Researcher: The target is a (deoxy)nucleoside triphosphate pyrophosphohydrolase from Lactobacillaceae: MKDIYVVGAAIIKDGKILCTKRSENRILGTLWEFPGGKVESSETPQDAIKREIKEELGASILVGKQVADTEKYEYSFGIVHLTVFYAQFAEESYGHVAHSDMRWMMQSSLYDLTWAPADLPAVEEIKSSDLSKLSFI

The starting nanobody, numbered sequentially rather than by an antibody scheme, is: QVQLQESGGGLVQPGGSLRLSCAASGSDFSDMIFGWYRQPPGKQREWVATIDVGGKTNYADSVKGRFAISRDNAKNTVYLQMNDLKPEDTAVYYCNAVTEDESSWGQGTQVTVSS

In silico complex, binder last:
């Protein structure tokens, strides 16, 4: 069974979390997740998430603590090891990201979205967290 | 497309137990990840539990230690064993299946916990 290491960023702005919907023609299409991607060889997870957000959104982020423990989920196509970090945009100009595949969600509304299974433990942790007490570097 | 049918709901007293079943058809059961969700009266749907292809389980904090999700690949059925039930567990419970290509939901089964 193939191991797939993935990082995601729970990007926080004004008490909301940026969520992204996978394209309908990709694996797990139409399910929601945190923006991110695969960890490449010789990258730390923190370097991977910064690179992925730059590639995907054209934005730099400050990375906070990890959301919950790294979770592994066995899918038919492999074992996904998802690590999610709290994050915020390094500059306020990025905070107006608006794409049809993305939504800024209140904590209380996170389960209005249908999440990829591997993301669920992180969503549960974020739902119950005090976002005002996070710090970013 | 995967079709899901929940059963086993009902009325139960606080502290009691109930076992929900979710029968799946239409696709290869062993390739699916299953979840249970619930919608309490007047509230948004919330996640309860997930079981992956390898049988690894995860639970929402509110049900840890009281609920157990399991799967029987030979019977194409997913279960939710609910113990030490509380009034706040009152909800419609939905089974969910996820494969690499699709996500499907059952019609739901009502669980009512009342003193």
């Amino acid at each position: 069974m193939k191991d797939i290491y993935v990082v995601g960023a729970a990007i926080i702005k004004d008490g909301k979390i940026l969520c992204t919907k996978r394209s309908e023609n990709r694996i797990l299409g139409t399910l929601w997740e945190f923006p991110g991607g695969k960890v490449e060889s010789s990258e730390t997870p923190q370097d991977a998430i910064k690179r992925e957000i730059k590639e995907e959104l054209g934005a730099s982020i400050l990375v906070g603590k990890q959301v919950a423990d790294t979770e592994k989920y066995e899918y038919s196509f492999g074992i996904v090891h998802l690590t999610v970090f709290y994050a915020q945009f390094a500059e306020e100009s990025y905070g107006h990201v608006a794409h049809s595949d993305m939504r800024w969600m209140m904590q209380s509304s996170l389960y209005d979205l249908t999440w990829a299974p591997a993301d669920l433990p992180a969503v549960e942790e974020i739902k119950s967290s005090d976002l005002s007490k996070l710090s970013f570097i | 497309q995967v079709q899901l049918q929940e059963s086993g709901g009902g009325l139960v007293q606080p502290g009691g137990s109930l076992r929900l079943s979710c029968a799946a058809s239409g696709s290869d059961f062993s390739d699916m990840i299953f979840g249970w969700y619930r919608q309490p009266p007047g509230k948004q749907r919330e996640w309860v539990a997930t079981i992956d292809v390898g049988g690894k389980t995860n639970y929402a904090d509110s049900v840890k230690g009281r609920f157990a999700i399991s799967r029987d690949n030979a019977k194409n059925t997913v279960y939710l064993q609910m113990n030490d039930l509380k009034p706040e567990d009152t909800a419609v419970y939905y089974c969910n299946a996820v494969t690499e290509d699709e996500s499907s939901w059952g019609q739901g089964t009502q669980v009512t916990v009342s003193s």

Modeller: Every structure and binding effect here is a prediction, and none is an experimental measurement.

Researcher: What does Ile33Tyr do in the binder's CDR1?

Modeller: The modelled interface deteriorates sharply from that of the starting design, our reference. Ile33 rests against the target's Tyr75 and Pro117, but with tyrosine the nanobody has no reliable placement. The larger ring probably does not fit between them.

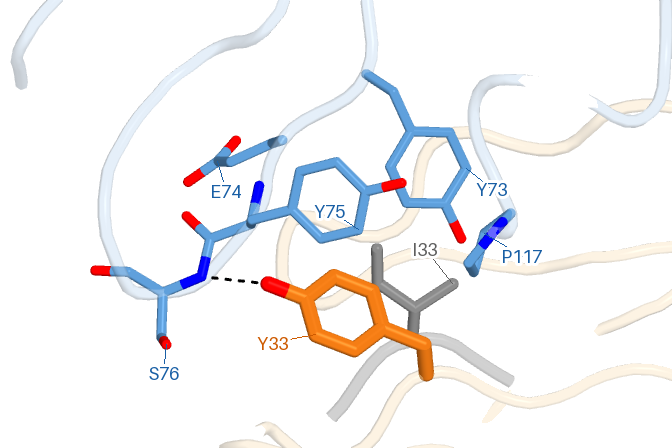
Ile33Tyr near target Tyr75 and Pro117, with the old side chain gray, the new one orange and target residues blue. The close-ups each come from a single predicted structure, whose polar contacts are dashed; the discussion ignores those that don't recur across predictions.

Researcher: And Asn58Phe, in CDR2?

Modeller: It is expected to hurt badly. Asn58 both touches and hydrogen-bonds to the target's Tyr73. Phenylalanine keeps the packing but cannot form that bond. The pose also shifts, and the binder's Glu100 loses its backbone hydrogen bond to target Leu28.

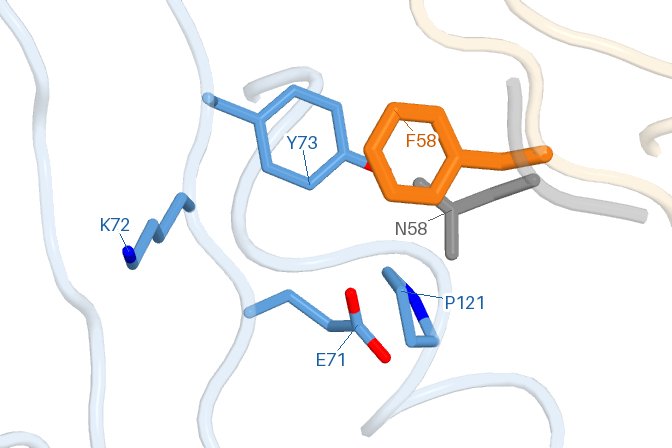
Asn58Phe beside target Glu71, Lys72 and Tyr73.

Researcher: How does Ser103Asn fare in CDR3?

Modeller: The prediction is essentially unchanged. Ser103 only grazes the target's Leu31 and Thr114. Asparagine reaches far enough to lean on Leu31, but a polar amide may gain little from a hydrocarbon neighbour.

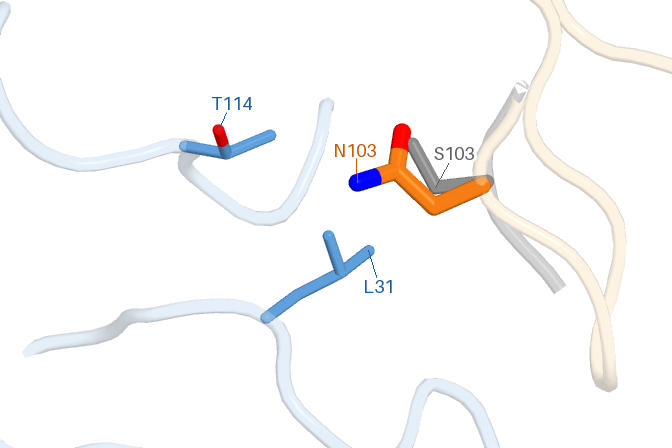
Ser103Asn with target Leu31 and Thr114.

Researcher: What about Ser103Asp?

Modeller: Here the modelled interface deteriorates greatly. Where serine makes only light contact, aspartate lies against target Leu31 and hydrogen-bonds to target Thr30. Since the similarly sized asparagine is tolerated, the likely problem is charge: taking a carboxylate partly out of water may cost more than the bond repays.

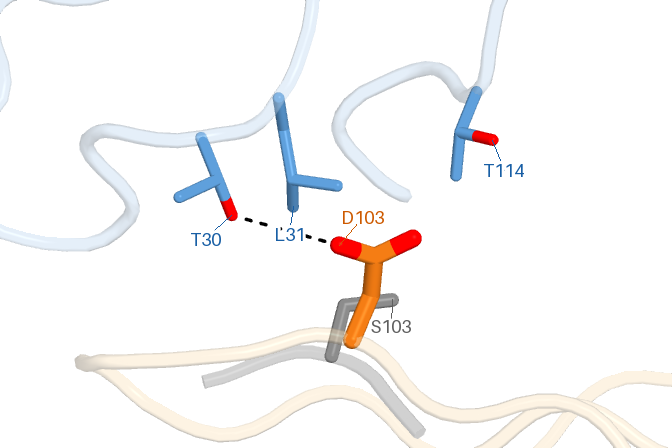
Ser103Asp with target Thr30, Leu31 and Thr114.

Researcher: What happens with Asn58Lys?

Modeller: It comes out about level with the reference. Lysine gives up the hydrogen bond to target Tyr73, still packs there, and forms a salt bridge with target Glu71, while the binder's Lys56 loses its own bridge to that glutamate. Binder Thr50 gains a hydrogen bond to Tyr73, and binder Tyr37 meets target Leu120. The polar contacts seem mostly to change hands, and Asn58 stays.

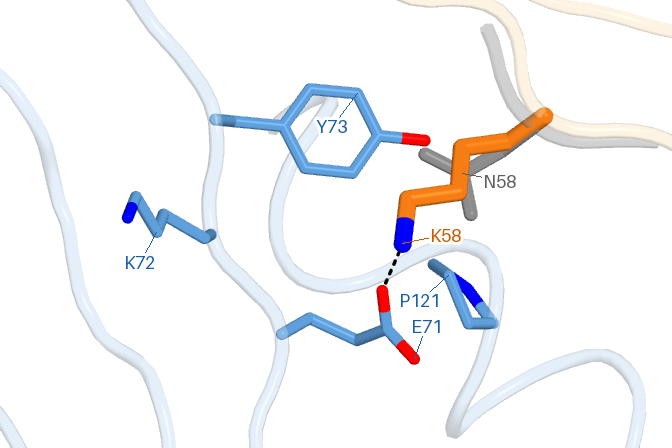
Asn58Lys near target Glu71 and Tyr73.

Researcher: Does Thr99Gly, in CDR3, change anything?

Modeller: The modelled interface improves, and this design becomes the reference. Threonine and glycine alike merely brush target Leu28, but the neighbouring binder residue, Glu100, now packs against target Ile27. Glycine allows backbone angles that threonine resists, so it may let CDR3 settle closer to this target loop.

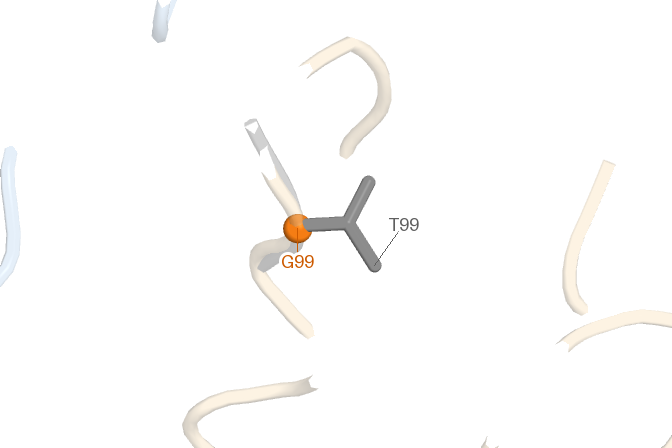
Thr99Gly, with no target residue close enough to be drawn.

Researcher: With Gly99 in place, what does Ser103Leu do?

Modeller: It is expected to hurt. Leucine turns a glancing touch on target Leu31 into real packing, but other contacts rearrange. Binder Asp101 gains a salt bridge to target Arg26, and binder Asp61 makes a backbone hydrogen bond with target Glu124, bringing like charges close. Meanwhile the binder's Arg45 and Glu100 lose their hydrogen bonds to the backbones of target Tyr111 and Leu28. Those losses may outweigh the gains.

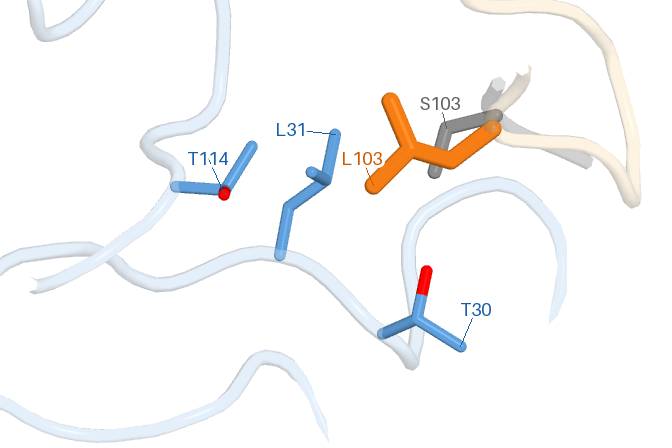
Ser103Leu with target Thr30, Leu31 and Thr114.

Researcher: And Val98Tyr, also in CDR3?

Modeller: That brings a steep deterioration in the modelled interface. Val98 sits against the target's Leu31 and Pro117, a nonpolar spot suited to a compact side chain. With tyrosine no dependable pose emerges, plausibly for lack of room.

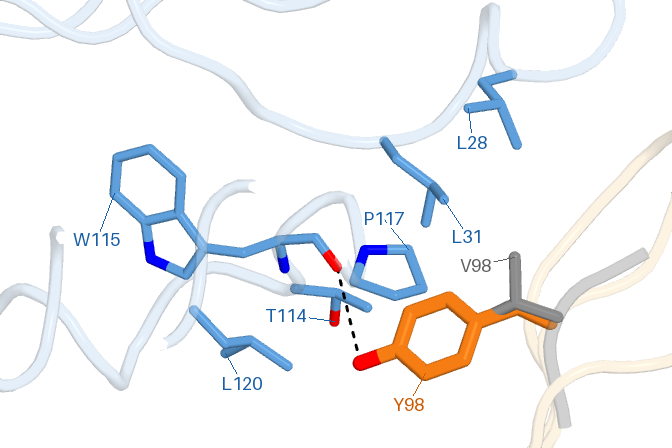
Val98Tyr among target Leu28, Leu31, Trp115 and Pro117.

Researcher: What is the prediction for Asp52Asn in CDR2?

Modeller: It is expected to hurt severely. Asp52 packs against target Glu74 and hydrogen-bonds to its backbone, despite their like charges. Asparagine would remove that repulsion, yet the complex loses any well-defined arrangement. The carboxylate may be needed as an acceptor or to shape CDR2, though the contacts do not settle this.

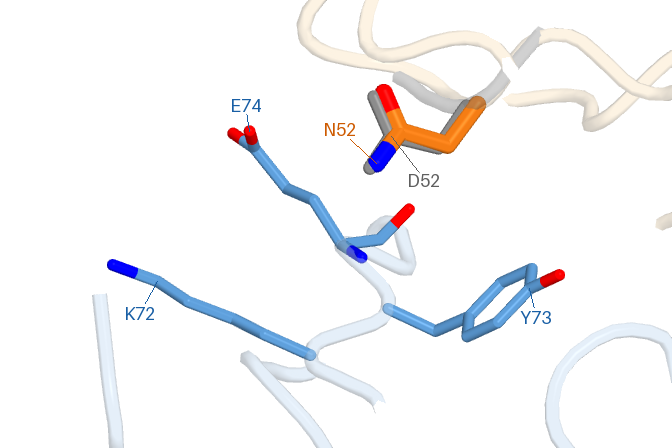
Asp52Asn beside target Lys72, Tyr73 and Glu74.

Researcher: How about Asn58Tyr?

Modeller: The modelled interface deteriorates markedly. Tyrosine still packs on target Tyr73, but trades asparagine's hydrogen bond there for one to the backbone of target Lys72. Binder Lys56 loses its salt bridge to target Glu71, and binder Arg45 its bond to target Tyr111. Taken with phenylalanine and lysine, this suggests that the position accommodates a slender polar side chain better than a rigid ring.

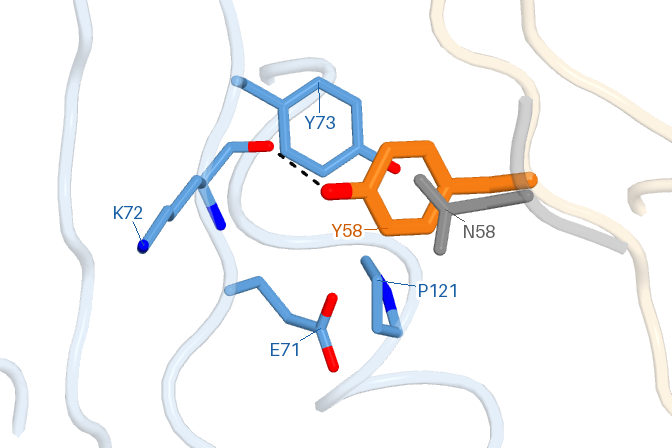
Asn58Tyr near target Glu71, Lys72 and Tyr73.

Researcher: What does Ser103Phe give?

Modeller: An improvement in the modelled interface, so the reference now carries Thr99Gly/Ser103Phe. Serine hardly reaches target Leu31, whereas the ring spreads across the target's Thr30, Leu31 and Thr114. Leucine, which packs only on Leu31, hurts the prediction, so the benefit probably comes from a broad, flat shape as well as hydrophobicity.

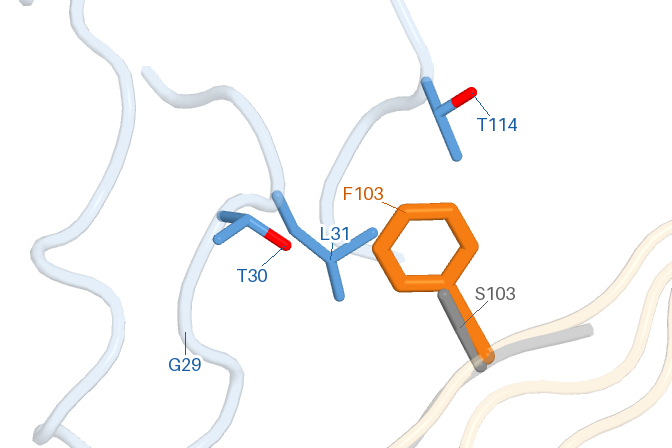
Ser103Phe with target Thr30, Leu31 and Thr114.

Researcher: What about Gly54Asn in CDR2?

Modeller: It is expected to hurt considerably. Gly54 just skims target Glu74, while asparagine packs against it and adds a hydrogen bond. Binder Lys56 also gains a bond to the backbone of target Lys72, but binder Thr50 goes from hydrogen-bonding with target Tyr73 to simply packing there. These contacts do not readily explain so large a drop. The CDR2 turn may depend on glycine's flexibility.

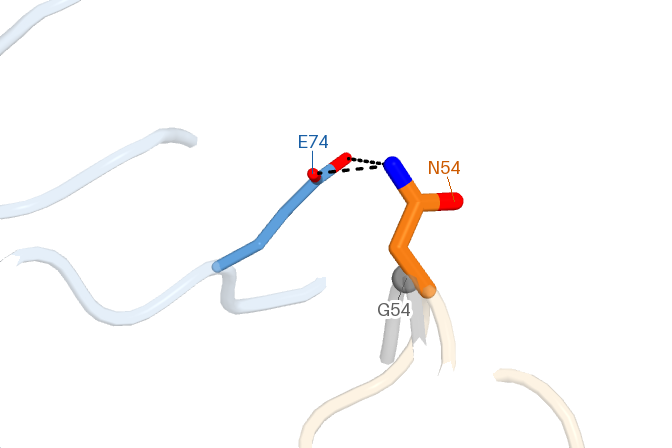
Gly54Asn next to target Glu74.

Researcher: And Val53Thr, next door?

Modeller: The modelled interface deteriorates drastically, leaving the nanobody's position uncertain. Val53 makes a backbone-to-backbone hydrogen bond with target Glu74 and packs against that residue and target Tyr75. Threonine has nearly the same shape with a hydroxyl in place of a methyl, which suggests that the spot needs a nonpolar side chain.

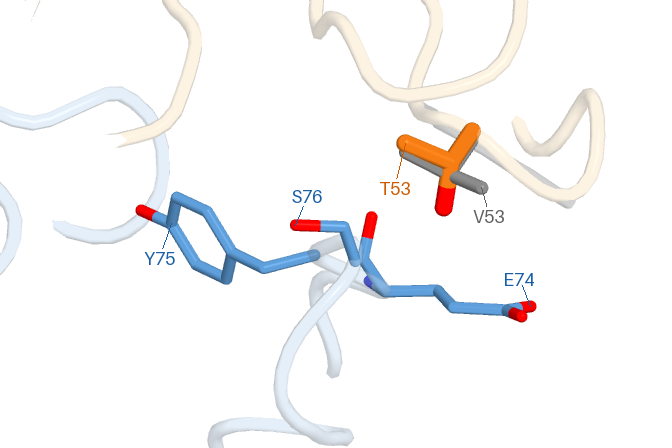
Val53Thr laid onto the reference pose, beside target Glu74, Tyr75 and Ser76.

Researcher: How does Phe103Ala compare with the reference?

Modeller: It is expected to hurt a great deal. The ring's packing on target Thr30, Leu31 and Thr114 dwindles to faint contact with the latter two. A new hydrogen bond from binder Lys56 to the backbone of target Lys72 does not compensate. This supports the idea that the ring's coverage matters.

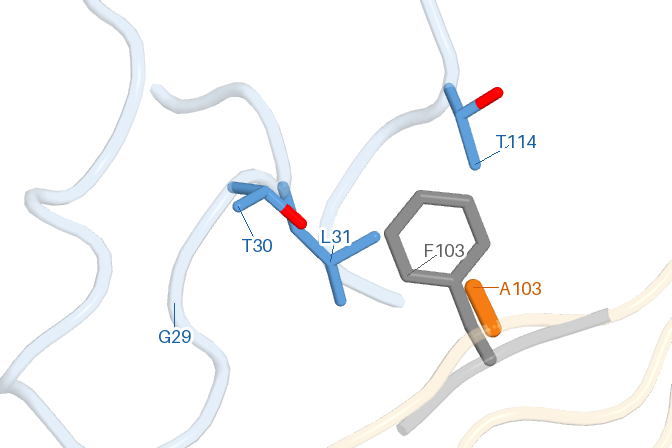
Phe103Ala with target Thr30, Leu31 and Thr114.

Researcher: What follows from Lys56Thr in CDR2?

Modeller: A large deterioration in the modelled interface. Lys56 forms a salt bridge with target Glu71, while the short, neutral threonine finds no lasting partner. Binder Gln44 gains a hydrogen bond to target Asp112, but binder Arg45 loses its bond to target Tyr111, and binder Glu100 loses its hold on target Ile27 and Leu28. The bridge may help seat the whole nanobody. In the tolerated Asn58Lys design, another lysine takes it over.

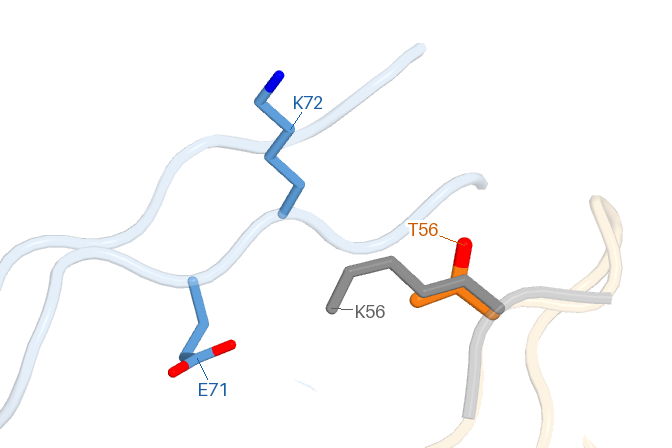
Lys56Thr near target Glu71 and Lys72.

Researcher: What does Val53Tyr do?

Modeller: It is expected to hurt heavily. Valine's backbone pairing with target Glu74 and its packing on target Tyr75 give way to a complex that cannot be placed with confidence. Together with threonine, this points to a site that wants something both small and nonpolar.

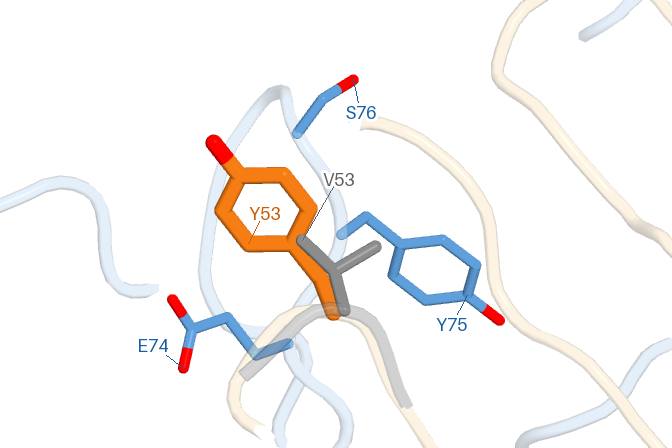
Val53Tyr beside target Glu74, Tyr75 and Ser76.

Researcher: And Asp52Lys?

Modeller: The modelled interface deteriorates badly. A positive charge might seem a natural partner for target Glu74, but no credible pose results. Neither asparagine nor lysine can stand in for aspartate, so its hydrogen bond to the Glu74 backbone, or its role in the loop, appears to matter more than the nearby like charge.

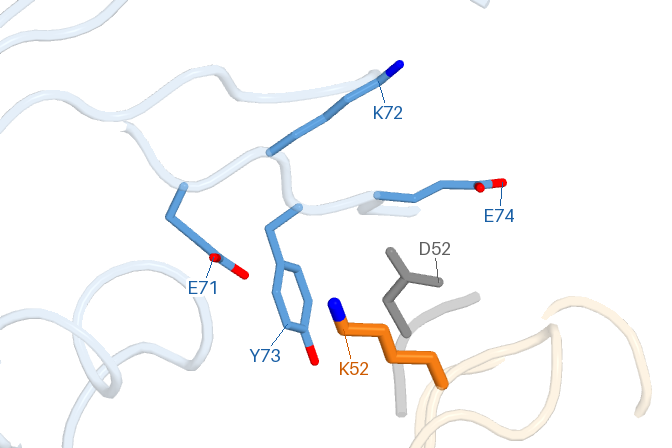
Asp52Lys near target Glu71, Tyr73 and Glu74.

Researcher: What about Asp101Tyr in CDR3?

Modeller: This replacement is expected to help, and it joins the reference. Asp101 has no persistent contact with the target, whereas tyrosine packs against the target's Arg26 and Ile27. An aromatic ring can lie along an arginine side chain and cover a hydrophobic neighbour, which probably accounts for the gain.

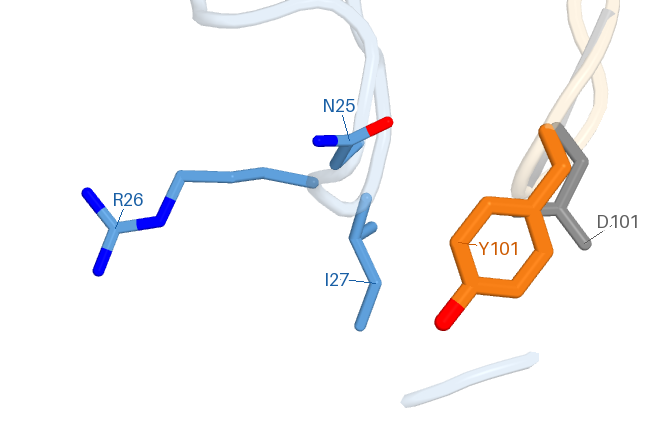
Asp101Tyr with target Asn25, Arg26 and Ile27.

Researcher: Which design is best overall?

Modeller: The one with Thr99Gly/Asp101Tyr/Ser103Phe, all in CDR3. Its modelled interface is confidently predicted and greatly improved over the start.

Its sequence is: QVQLQESGGGLVQPGGSLRLSCAASGSDFSDMIFGWYRQPPGKQREWVATIDVGGKTNYADSVKGRFAISRDNAKNTVYLQMNDLKPEDTAVYYCNAVGEYEFSWGQGTQVTVSS

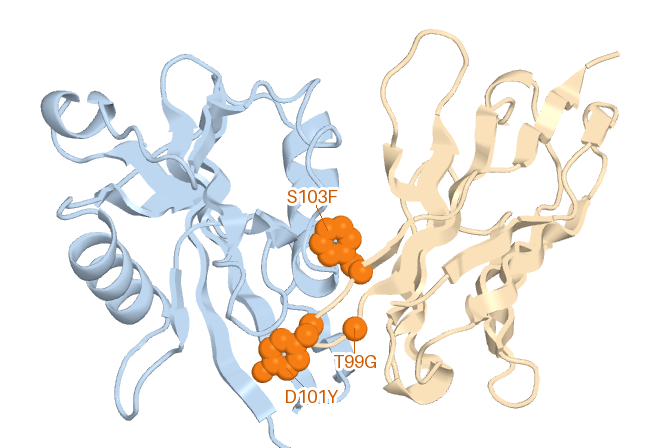
The whole final complex, with the target pale blue, the binder pale orange and the side chains that differ from the start as orange spheres.

Researcher: So what does this target want from a binder?

Modeller: Along the target strand from Glu71 to Tyr75, the predictions favor keeping CDR2 as it is. That means binder Asp52 and a small, nonpolar Val53 bonded to the backbone of target Glu74, glycine at binder position 54, and a lysine within reach of target Glu71. Binder Thr50 and Asn58 hydrogen-bond to target Tyr73, with lysine tolerated at 58. Around target Pro117, the predictions favor compact hydrophobic side chains, as the binder's Ile33 and Val98 provide.

The framework contributes too, though no replacement tests it. Binder Trp47 lies against target Tyr111, Leu120 and Glu124, while binder Tyr37, Gln44, Arg45 and Trp105 contact the same side of the target.

The predicted gains lie along the target's Arg26 to Leu31 stretch. They favor glycine at binder position 99, beside the Glu100 that bonds to the backbone of target Leu28, and aromatic rings where the start makes little contact: binder Tyr101 on target Arg26 and Ile27, and binder Phe103 across target Thr30, Leu31 and Thr114.

The predictions argue against the aromatic replacements at binder positions 33, 53, 58 and 98, threonine at 53 or 56, asparagine at 54, and aspartate, leucine or alanine at 103. They also favor leaving Asp52 alone despite its acidic neighbour, and they caution that an added hydrogen bond need not make a better design.